The starting design is a 66-residue minibinder that lays two helices against its target, an antitoxin Xre/MbcA/ParS-like toxin-binding domain-containing protein.

Target sequence, possibly one domain of the full protein: MASLAANAQEEVDAVNPTSTRPPVESQAFPPTFHLVHTHPDGLSQLELLSLVQTGFFFSDVKCMVESSSLFKARNLVGRITGRSTRSIHRLSHPAQAHRLDAQQSAVAFQYAKGLELASKVFGSQMLAEQWLCRPCGRLLGFVPFEMLDTSLGFSVVADYLERIRLGVYQ

Starting binder: SEEARLRAEVAARIRERSEAAAKVAEREGMSREQMIVEIRKFIRNFFGSDENVERVLEESLERLFN

The predicted pose of the binder on its target:
């Protein structure tokens, strides 16, 4: 049986072959901070559910997306909301109080959390973005970024990343 | 003045968001210099960088780190 730690090291090596462990890129804000305005470690699942049910502000989602080169390149605000660039710009003005609905907010959180988890595993947001946008053999050749728009796809990606992060055989 | 009221509201939001960002940056283990860099990026990305935003941002950073 192949060990999970061996699989995790292969995946990290494929993304970052020179990763010799300087802890240098813990310095970006966690992507979910843009949505929830507090450190994600201090947020209970019920608190998160309440925020998602209320809906995130368009301005906060836009800020989260703009913190990521990948999310900007993929027009993620437009993908989540179905709205044009011009509409998003109008709705995202800091003085505006427009919100996404609960489903859109859950999807926005899935993308933010996926990037956040991958960044911890691969050591930087840039390396996480590289991994997210390429086919992953350990995920049956699916592209992890394309899995984040459903709750099931997100759960599969998050579970895989947590196993890598923990180095778990157990 | 409606403009003065809106400016004051934006300034209060900048201060609030800067304080929250500083707490998160500290918890993420950023150095003082990195916290300042990242808070500037965060505030500028969210509010833009007009004269009022820059003034309030720099006042907030001074208060938080000096």
């Amino acid at each position: 049986m192949a060990s999970l730690a061996a699989n995790a090291q292969e995946e990290v090596d494929a993304v970052n072959p020179t990763s010799t462990r300087p802890p240098v890129e813990s310095q970006a804000f966690p992507p979910t901070f843009h949505l929830v305005h507090t450190h994600p470690d201090g947020l209970s699942q019920l608190e998160l559910l309440s925020l998602v049910q209320t809906g995130f502000f368009f301005s906060d989602v836009k800020c989260m997306v703009e913190s990521s080169s990948l999310f900007k390149a993929r027009n993620l605000v437009g993908r989540i909301t179905g709205r044009s660039t011009r509409s998003i710009h109008r709705l995202s003005h800091p003085a505006q109080a427009h919100r996404l609905d609960a489903q859109q907010s859950a999807v926005a959180f899935q993308y933010a959390k996926g990037l956040e988890l991958a960044s911890k595993v691969f050591g930087s947001q840039m390396l996480a973005e590289q991994w997210l946008c390429r086919p992953c053999g350990r995920l049956l050749g699916f592209v992890p970024f394309e899995m984040l728009d459903t709750s099931l796809g997100f759960s599969v990606v998050a579970d895989y990343l947590e196993r890598i992060r923990l180095g778990v055989y157990q | 003045s409606e403009e003065a009221r809106l400016r004051a509201e934006v300034a209060a939001r900048i201060r609030e968001r800067s304080e929250a960002a500083a707490k998160v940056a500290e918890r993420e283990g950023m150095s003082r210099e990195q916290m300042i860099v990242e808070i500037r990026k965060f505030i500028r990305n969210f509010f833009g960088s007009d004269e009022n935003v820059e003034r309030v941002l720099e006042e907030s950073l001074e208060r938080l780190f000096n």

Binder helix 1 runs from Arg13, by the target's Pro94 loop, past Arg17, which pairs with target Asp60, to Arg27 and Glu28 at target His39. Along the way, binder Ala20, Ala21, Val24 and Ala25 cover an aromatic patch around target Phe29 and Phe33. Helix 2 brings Glu38 and Phe42 to the same patch and sets Phe46 against target Ser59, Asp60 and Cys63.

All structures here, and all verdicts on whether a mutation strengthens, weakens or maintains binding, are computed rather than measured. Each step is compared with the parent sequence, meaning the best design so far.

## Step 1: R17Y + F42W

R17Y + F42W scores about level with the parent sequence and is not kept. Binder Tyr17 still lies against target His37, but makes a hydrogen bond to Asp60 where arginine made a salt bridge. Binder Trp42 retains the contacts with target Phe29, Phe33 and His34, reaches Cys63 and adds a hydrogen bond to His34. Both mutations may be neutral, or a gain at one may cancel a loss at the other.

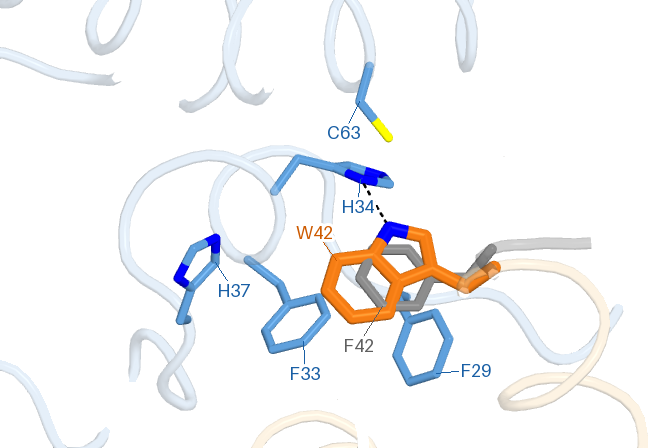
F42W, with the old side chain in gray, the new one in orange, and target Phe29, Phe33, His34, His37 and Cys63 in blue. Only one of the repeated predictions is pictured each time, with dashes for its possible hydrogen bonds; the text goes by what most predictions agree on, which may be fewer bonds.

## Step 2: R27N

R27N is predicted to diminish binding sharply. Arg27, late in binder helix 1, rests against target His39, and the shorter asparagine may be unable to reach that ring. The variant cannot be placed reliably on the target, so this explanation relies on the old contact alone.

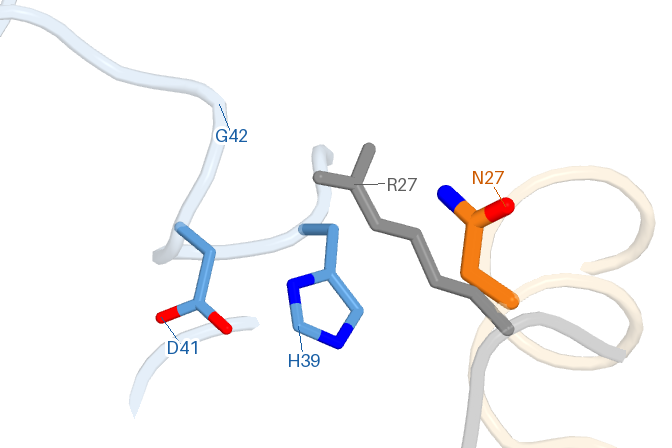
R27N beside target His39, Asp41 and Gly42.

## Step 3: V24Y

V24Y outperforms the parent sequence by a wide margin in silico and is carried forward. Binder Val24 touches target Phe29, Pro30, Phe33, Thr38 and His39, and tyrosine keeps all but Thr38. Those remaining partners all have rings, which a broad aromatic side chain probably covers better than a small branched one.

Other contacts shift too. Binder Val10 meets target Ala95, and binder Arg17 and Ala20 make new interactions with target His37, while binder Ala25, Glu28 and Met30 give up contacts along the target's Gln27 to Pro30 stretch.

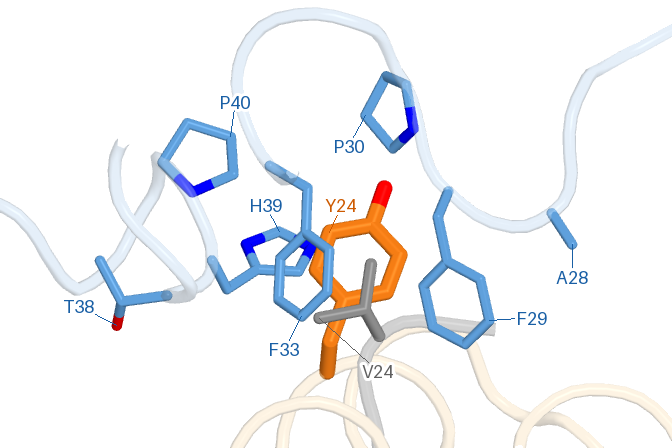
V24Y among target Phe29, Pro30, Phe33, Thr38 and His39.

## Step 4: E38D

E38D is expected to hurt. In the parent sequence, Glu38 on helix 2 lies against target Ala28 and Phe29, whereas aspartate reaches only Phe29. The charge is unchanged, so the cost plausibly comes from the shorter side chain or from aspartate's lower preference for helices.

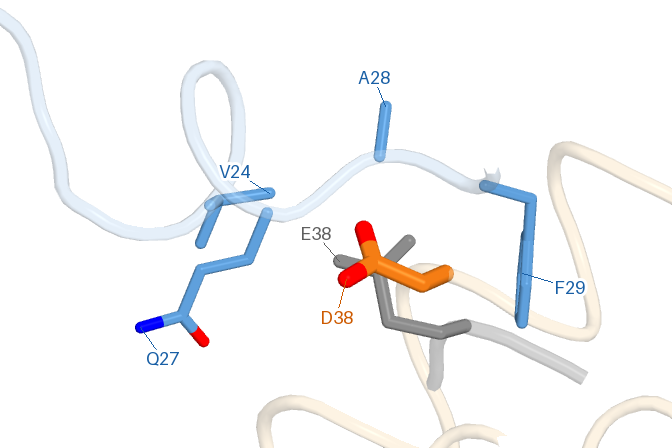
E38D near target Gln27, Ala28 and Phe29.

## Step 5: R13I + E38I

R13I + E38I scores far below the parent sequence. Binder Arg13 donates hydrogen bonds to target Ser59 and the backbone of Pro94. Isoleucine cannot make these and only grazes Pro94 and Ala95, and binder Val10 also loses target Ala95. Binder Ile38 keeps the same partners as glutamate, which points to position 13 as the likelier cause, although the pair does not isolate it.

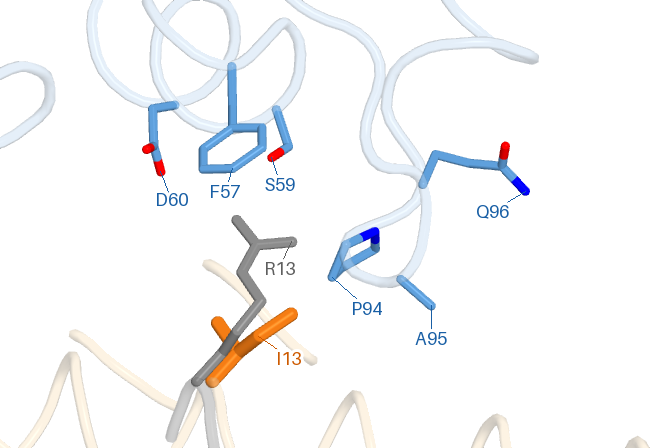
R13I with target Phe57, Ser59, Asp60, Pro94 and Ala95.

## Step 6: A21I + Y24D

By the score, A21I + Y24D is greatly inferior. The binder adopts a different pose, in which both positions leave target Phe29 and Phe33. Binder Ile21 just brushes target His37 and Thr38, while binder Asp24 hydrogen-bonds to target Thr38 and the His39 backbone. Isoleucine may be too bulky for alanine's place, and a carboxylate is probably a poor match for the aromatic patch. Either could displace the helix.

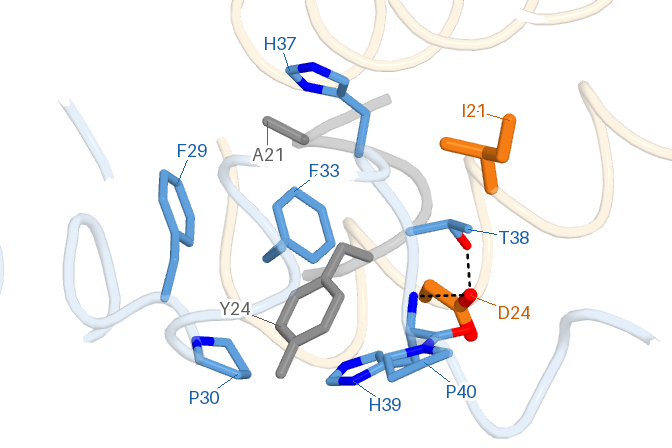
Y24D and A21I with target Phe29, Phe33, His37, Thr38 and His39.

## Step 7: M30G

M30G underperforms in silico. Met30, in the loop between the binder's helices, touches target Ala28. Glycine makes no lasting contact, and binder Glu38 also slips off target Phe29. The lost packing may contribute, but glycine could also loosen the loop that positions the two helices.

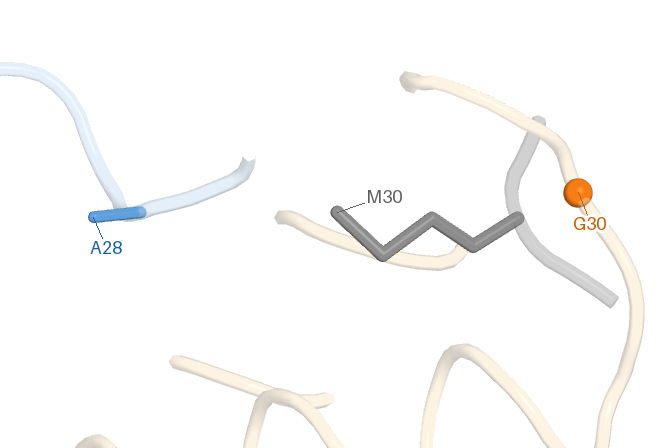
M30G next to target Ala28.

## Step 8: F46L

F46L is predicted to boost binding, and it joins V24Y in the parent sequence. On binder helix 2, Leu46 keeps phenylalanine's contacts with target Ser59 and Cys63 and drops the one with Pro94. Meanwhile, binder Leu6 reaches target Ala95. A smaller hydrophobic side chain may let the binder settle more comfortably here, though the contacts alone do not establish why it helps.

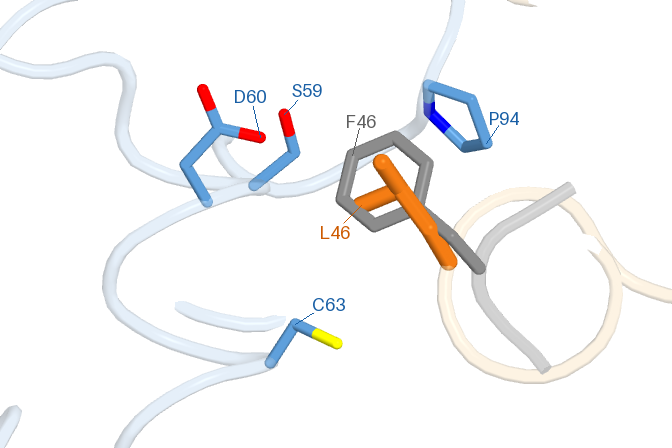
F46L against target Ser59, Asp60, Cys63 and Pro94.

## Step 9: Y24V + E28N

Y24V + E28N scores below the parent sequence. Back at binder position 24, valine touches target Phe33 and His39 but misses Phe29 and Pro30. Binder Asn28 preserves the hydrogen bond to target His39 without glutamate's packing against it. A new contact between binder Phe42 and target Cys63 apparently does not compensate. The result agrees with step 3, though E28N may share the blame.

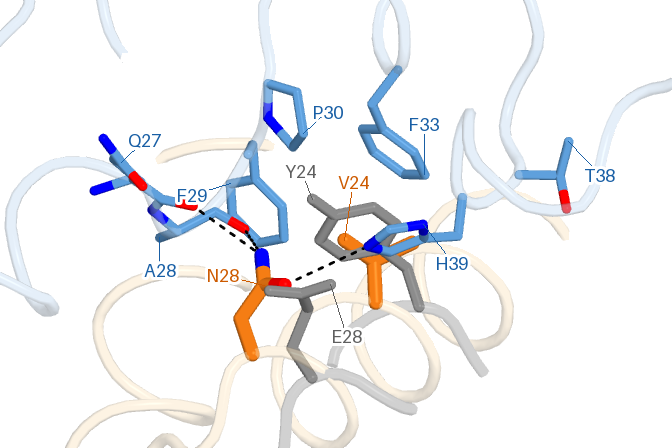
Y24V and E28N with target Phe29, Pro30, Phe33 and His39.

## Step 10: Y24L + A25R

Y24L + A25R is expected to hurt badly. No dependable pose emerges, so the new contacts are unknown. In the parent sequence, Tyr24 spans target Phe29, Pro30, Phe33 and His39, while binder Ala25 has no consistent partner. Removing the aromatic ring and placing a long, charged side chain beside this largely nonpolar patch could both be costly.

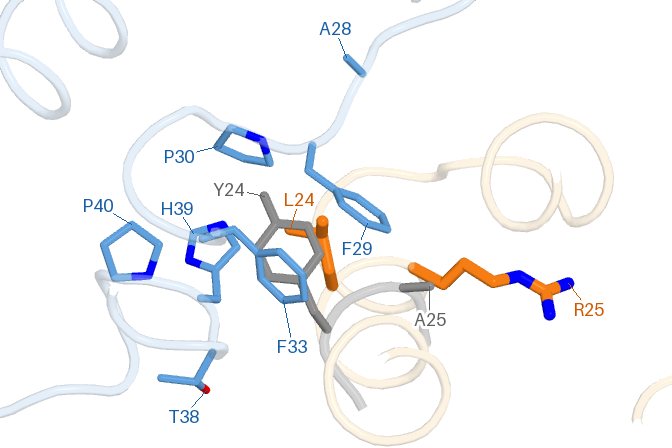
Y24L and A25R with target Ala28, Phe29, Pro30, Phe33 and His39.

## Step 11: R17K + L46R

R17K + L46R is inferior by the score. Binder Lys17 reproduces arginine's interactions with target His37 and Asp60. Binder Arg46 forms its own salt bridge to Asp60 and stays on target Cys63, but loses Ser59. An added salt bridge need not be a net gain: stripping water from a charged group has a cost, and the two binder cations may compete for one carboxylate.

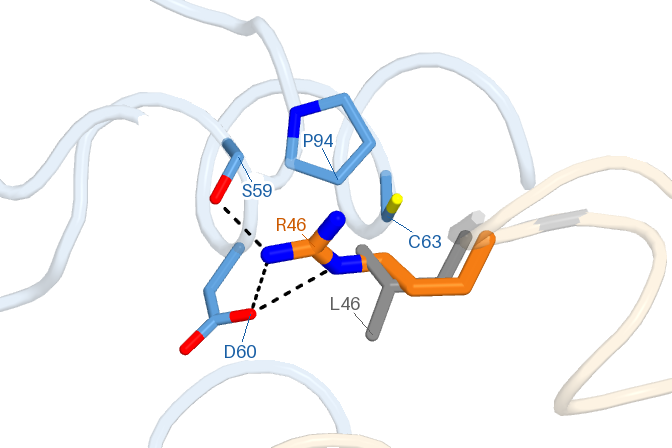
L46R facing target Ser59, Asp60, Cys63 and Pro94.

## Step 12: R17L + A25L

R17L + A25L scores above the parent sequence, and both mutations are carried forward. Binder Leu17 stays against target His37 while giving up the hydrogen bond to it and the salt bridge to Asp60. Binder Leu25 reaches target Ala28 and Phe29, where alanine made no stable contact.

Leu25 seems to take over from its neighbours, since binder Met30 leaves target Ala28 and binder Glu38 leaves target Phe29. Binder Ala20 also loses target Phe33. Better nonpolar coverage is a reasonable explanation, but neither leucine can be credited alone.

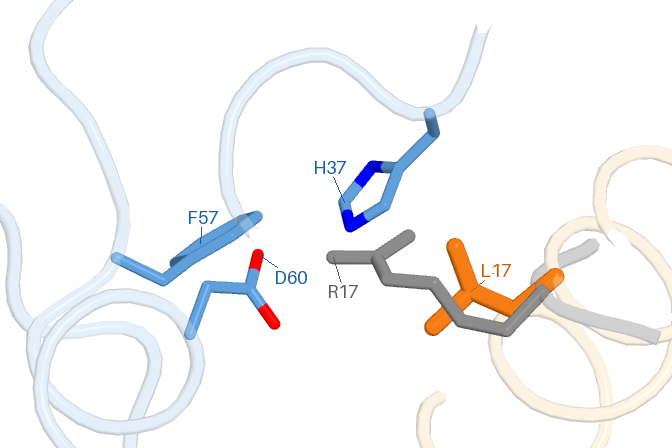
R17L with target His37, Phe57 and Asp60.

## Step 13: R13L

R13L is predicted to diminish binding greatly. In the current parent sequence, Arg13 lies against target Phe57 and supplies the salt bridge to Asp60 that position 17 once made. Leucine loses both and touches only target Pro94, and binder Val10 comes away from target Ala95. This single mutation suggests that the site needs arginine's reach and polar tip.

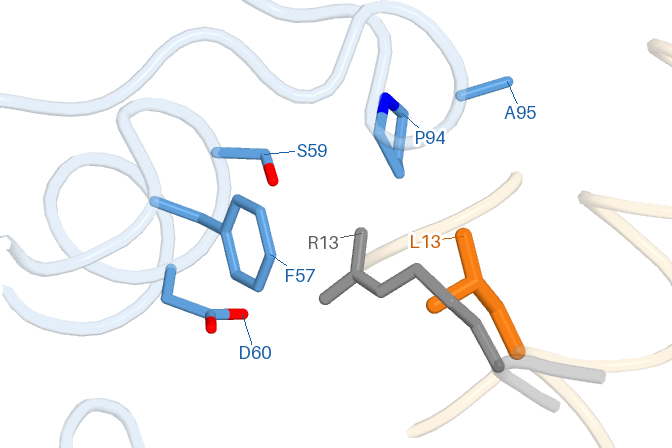
R13L among target Phe57, Asp60, Pro94 and Ala95.

## Step 14: R13W + E28T

R13W + E28T underperforms heavily in silico. The model finds no trustworthy arrangement for the complex. Tryptophan cannot replace binder Arg13's salt bridge to target Asp60, and threonine is shorter and less suited to a helix than the glutamate that meets target His39. The pair may therefore weaken two widely spaced holds of helix 1 at once.

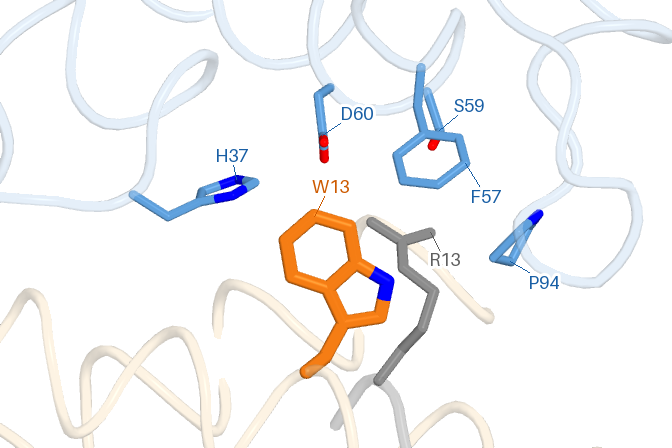
R13W, laid onto the parent sequence's pose, with target His37, Phe57, Asp60 and Pro94.

## Step 15: F47L

F47L leaves predicted binding essentially unchanged, so Phe47 stays. Either side chain at this helix 2 position touches target Pro94. Binder Leu46 gains a contact with target Asp60, while binder Val10 loses target Ala95. The aromatic ring appears dispensable when another hydrophobic group takes its place.

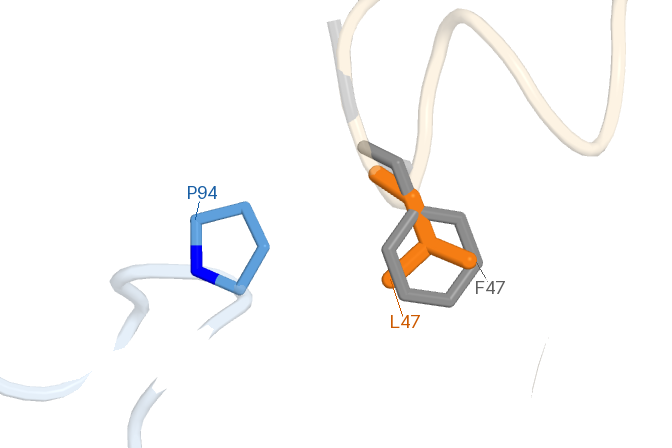
F47L beside target Pro94.

## Step 16: R13K + E28N

R13K + E28N falls far below the parent sequence by the score. Binder Lys13 keeps the positive charge, yet hydrogen-bonds to the backbone of target Pro94 instead of engaging Phe57 and Asp60. Binder Asn28 again retains only the hydrogen bond to target His39. Arginine's flat guanidinium group may matter beyond its charge, though the second mutation prevents a clean comparison.

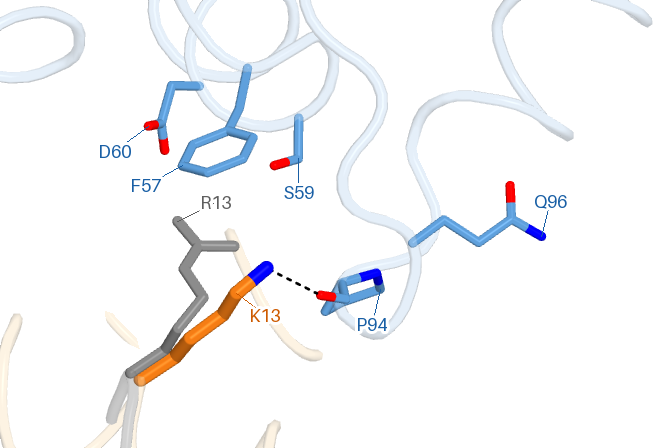
R13K with target Phe57, Ser59, Asp60 and Pro94.

## Step 17: L17G + E28Q

L17G + E28Q is expected to hurt. Glycine removes binder Leu17's contact with target His37 and probably destabilizes helix 1. Binder Gln28 hydrogen-bonds to target His39 but no longer packs against it. Elsewhere, binder Phe42 picks up target His37, and binder Arg13 trades its salt bridge with target Asp60 for a hydrogen bond to Ser59. Any of the losses could contribute.

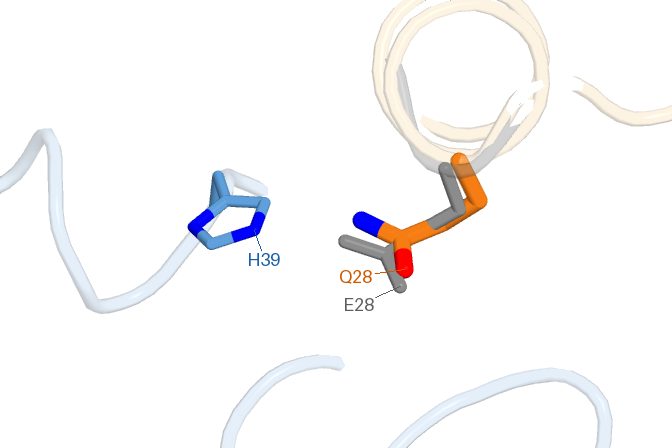
E28Q next to target His39.

## The resulting design and what the target wants

The best design in the series carries R17L + V24Y + A25L + F46L. It scores far above the starting design, and its interface is predicted with confidence.

Final binder: SEEARLRAEVAARIRELSEAAAKYLEREGMSREQMIVEIRKFIRNLFGSDENVERVLEESLERLFN

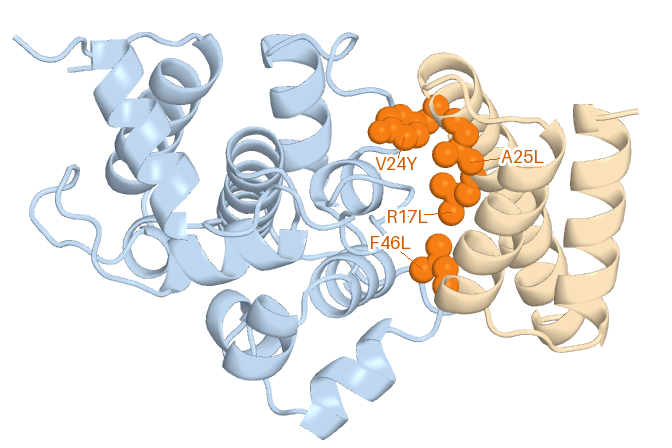
The whole final complex, with the target in pale blue, the binder in pale orange and the side chains that differ from the start as orange spheres.

The predictions favor broad nonpolar coverage of the target's Phe29, Pro30 and Phe33 patch. Binder Tyr24 has the clearest support, accompanied by a small Ala21 and an aromatic residue at 42. Leucines at binder positions 17 and 25 are favored as a pair, extending coverage to target His37 and Ala28. On helix 2, leucine is preferred to phenylalanine at 46, against target Ser59 and Cys63, while 47 accepts either.

Around that core, the models favor long polar side chains on the binder: Arg13 at target Phe57 and Asp60, Arg27 at target His39, and glutamate over aspartate at 38. Binder Glu28 also looks worth keeping, though it is only ever changed alongside another residue. The predictions argue against replacing Arg13 or Arg27 and against glycine at binder position 30. With less certainty, because the evidence comes from paired mutations, they also disfavor glycine at 17, bulk at 21, and charge at 24, 25 or 46.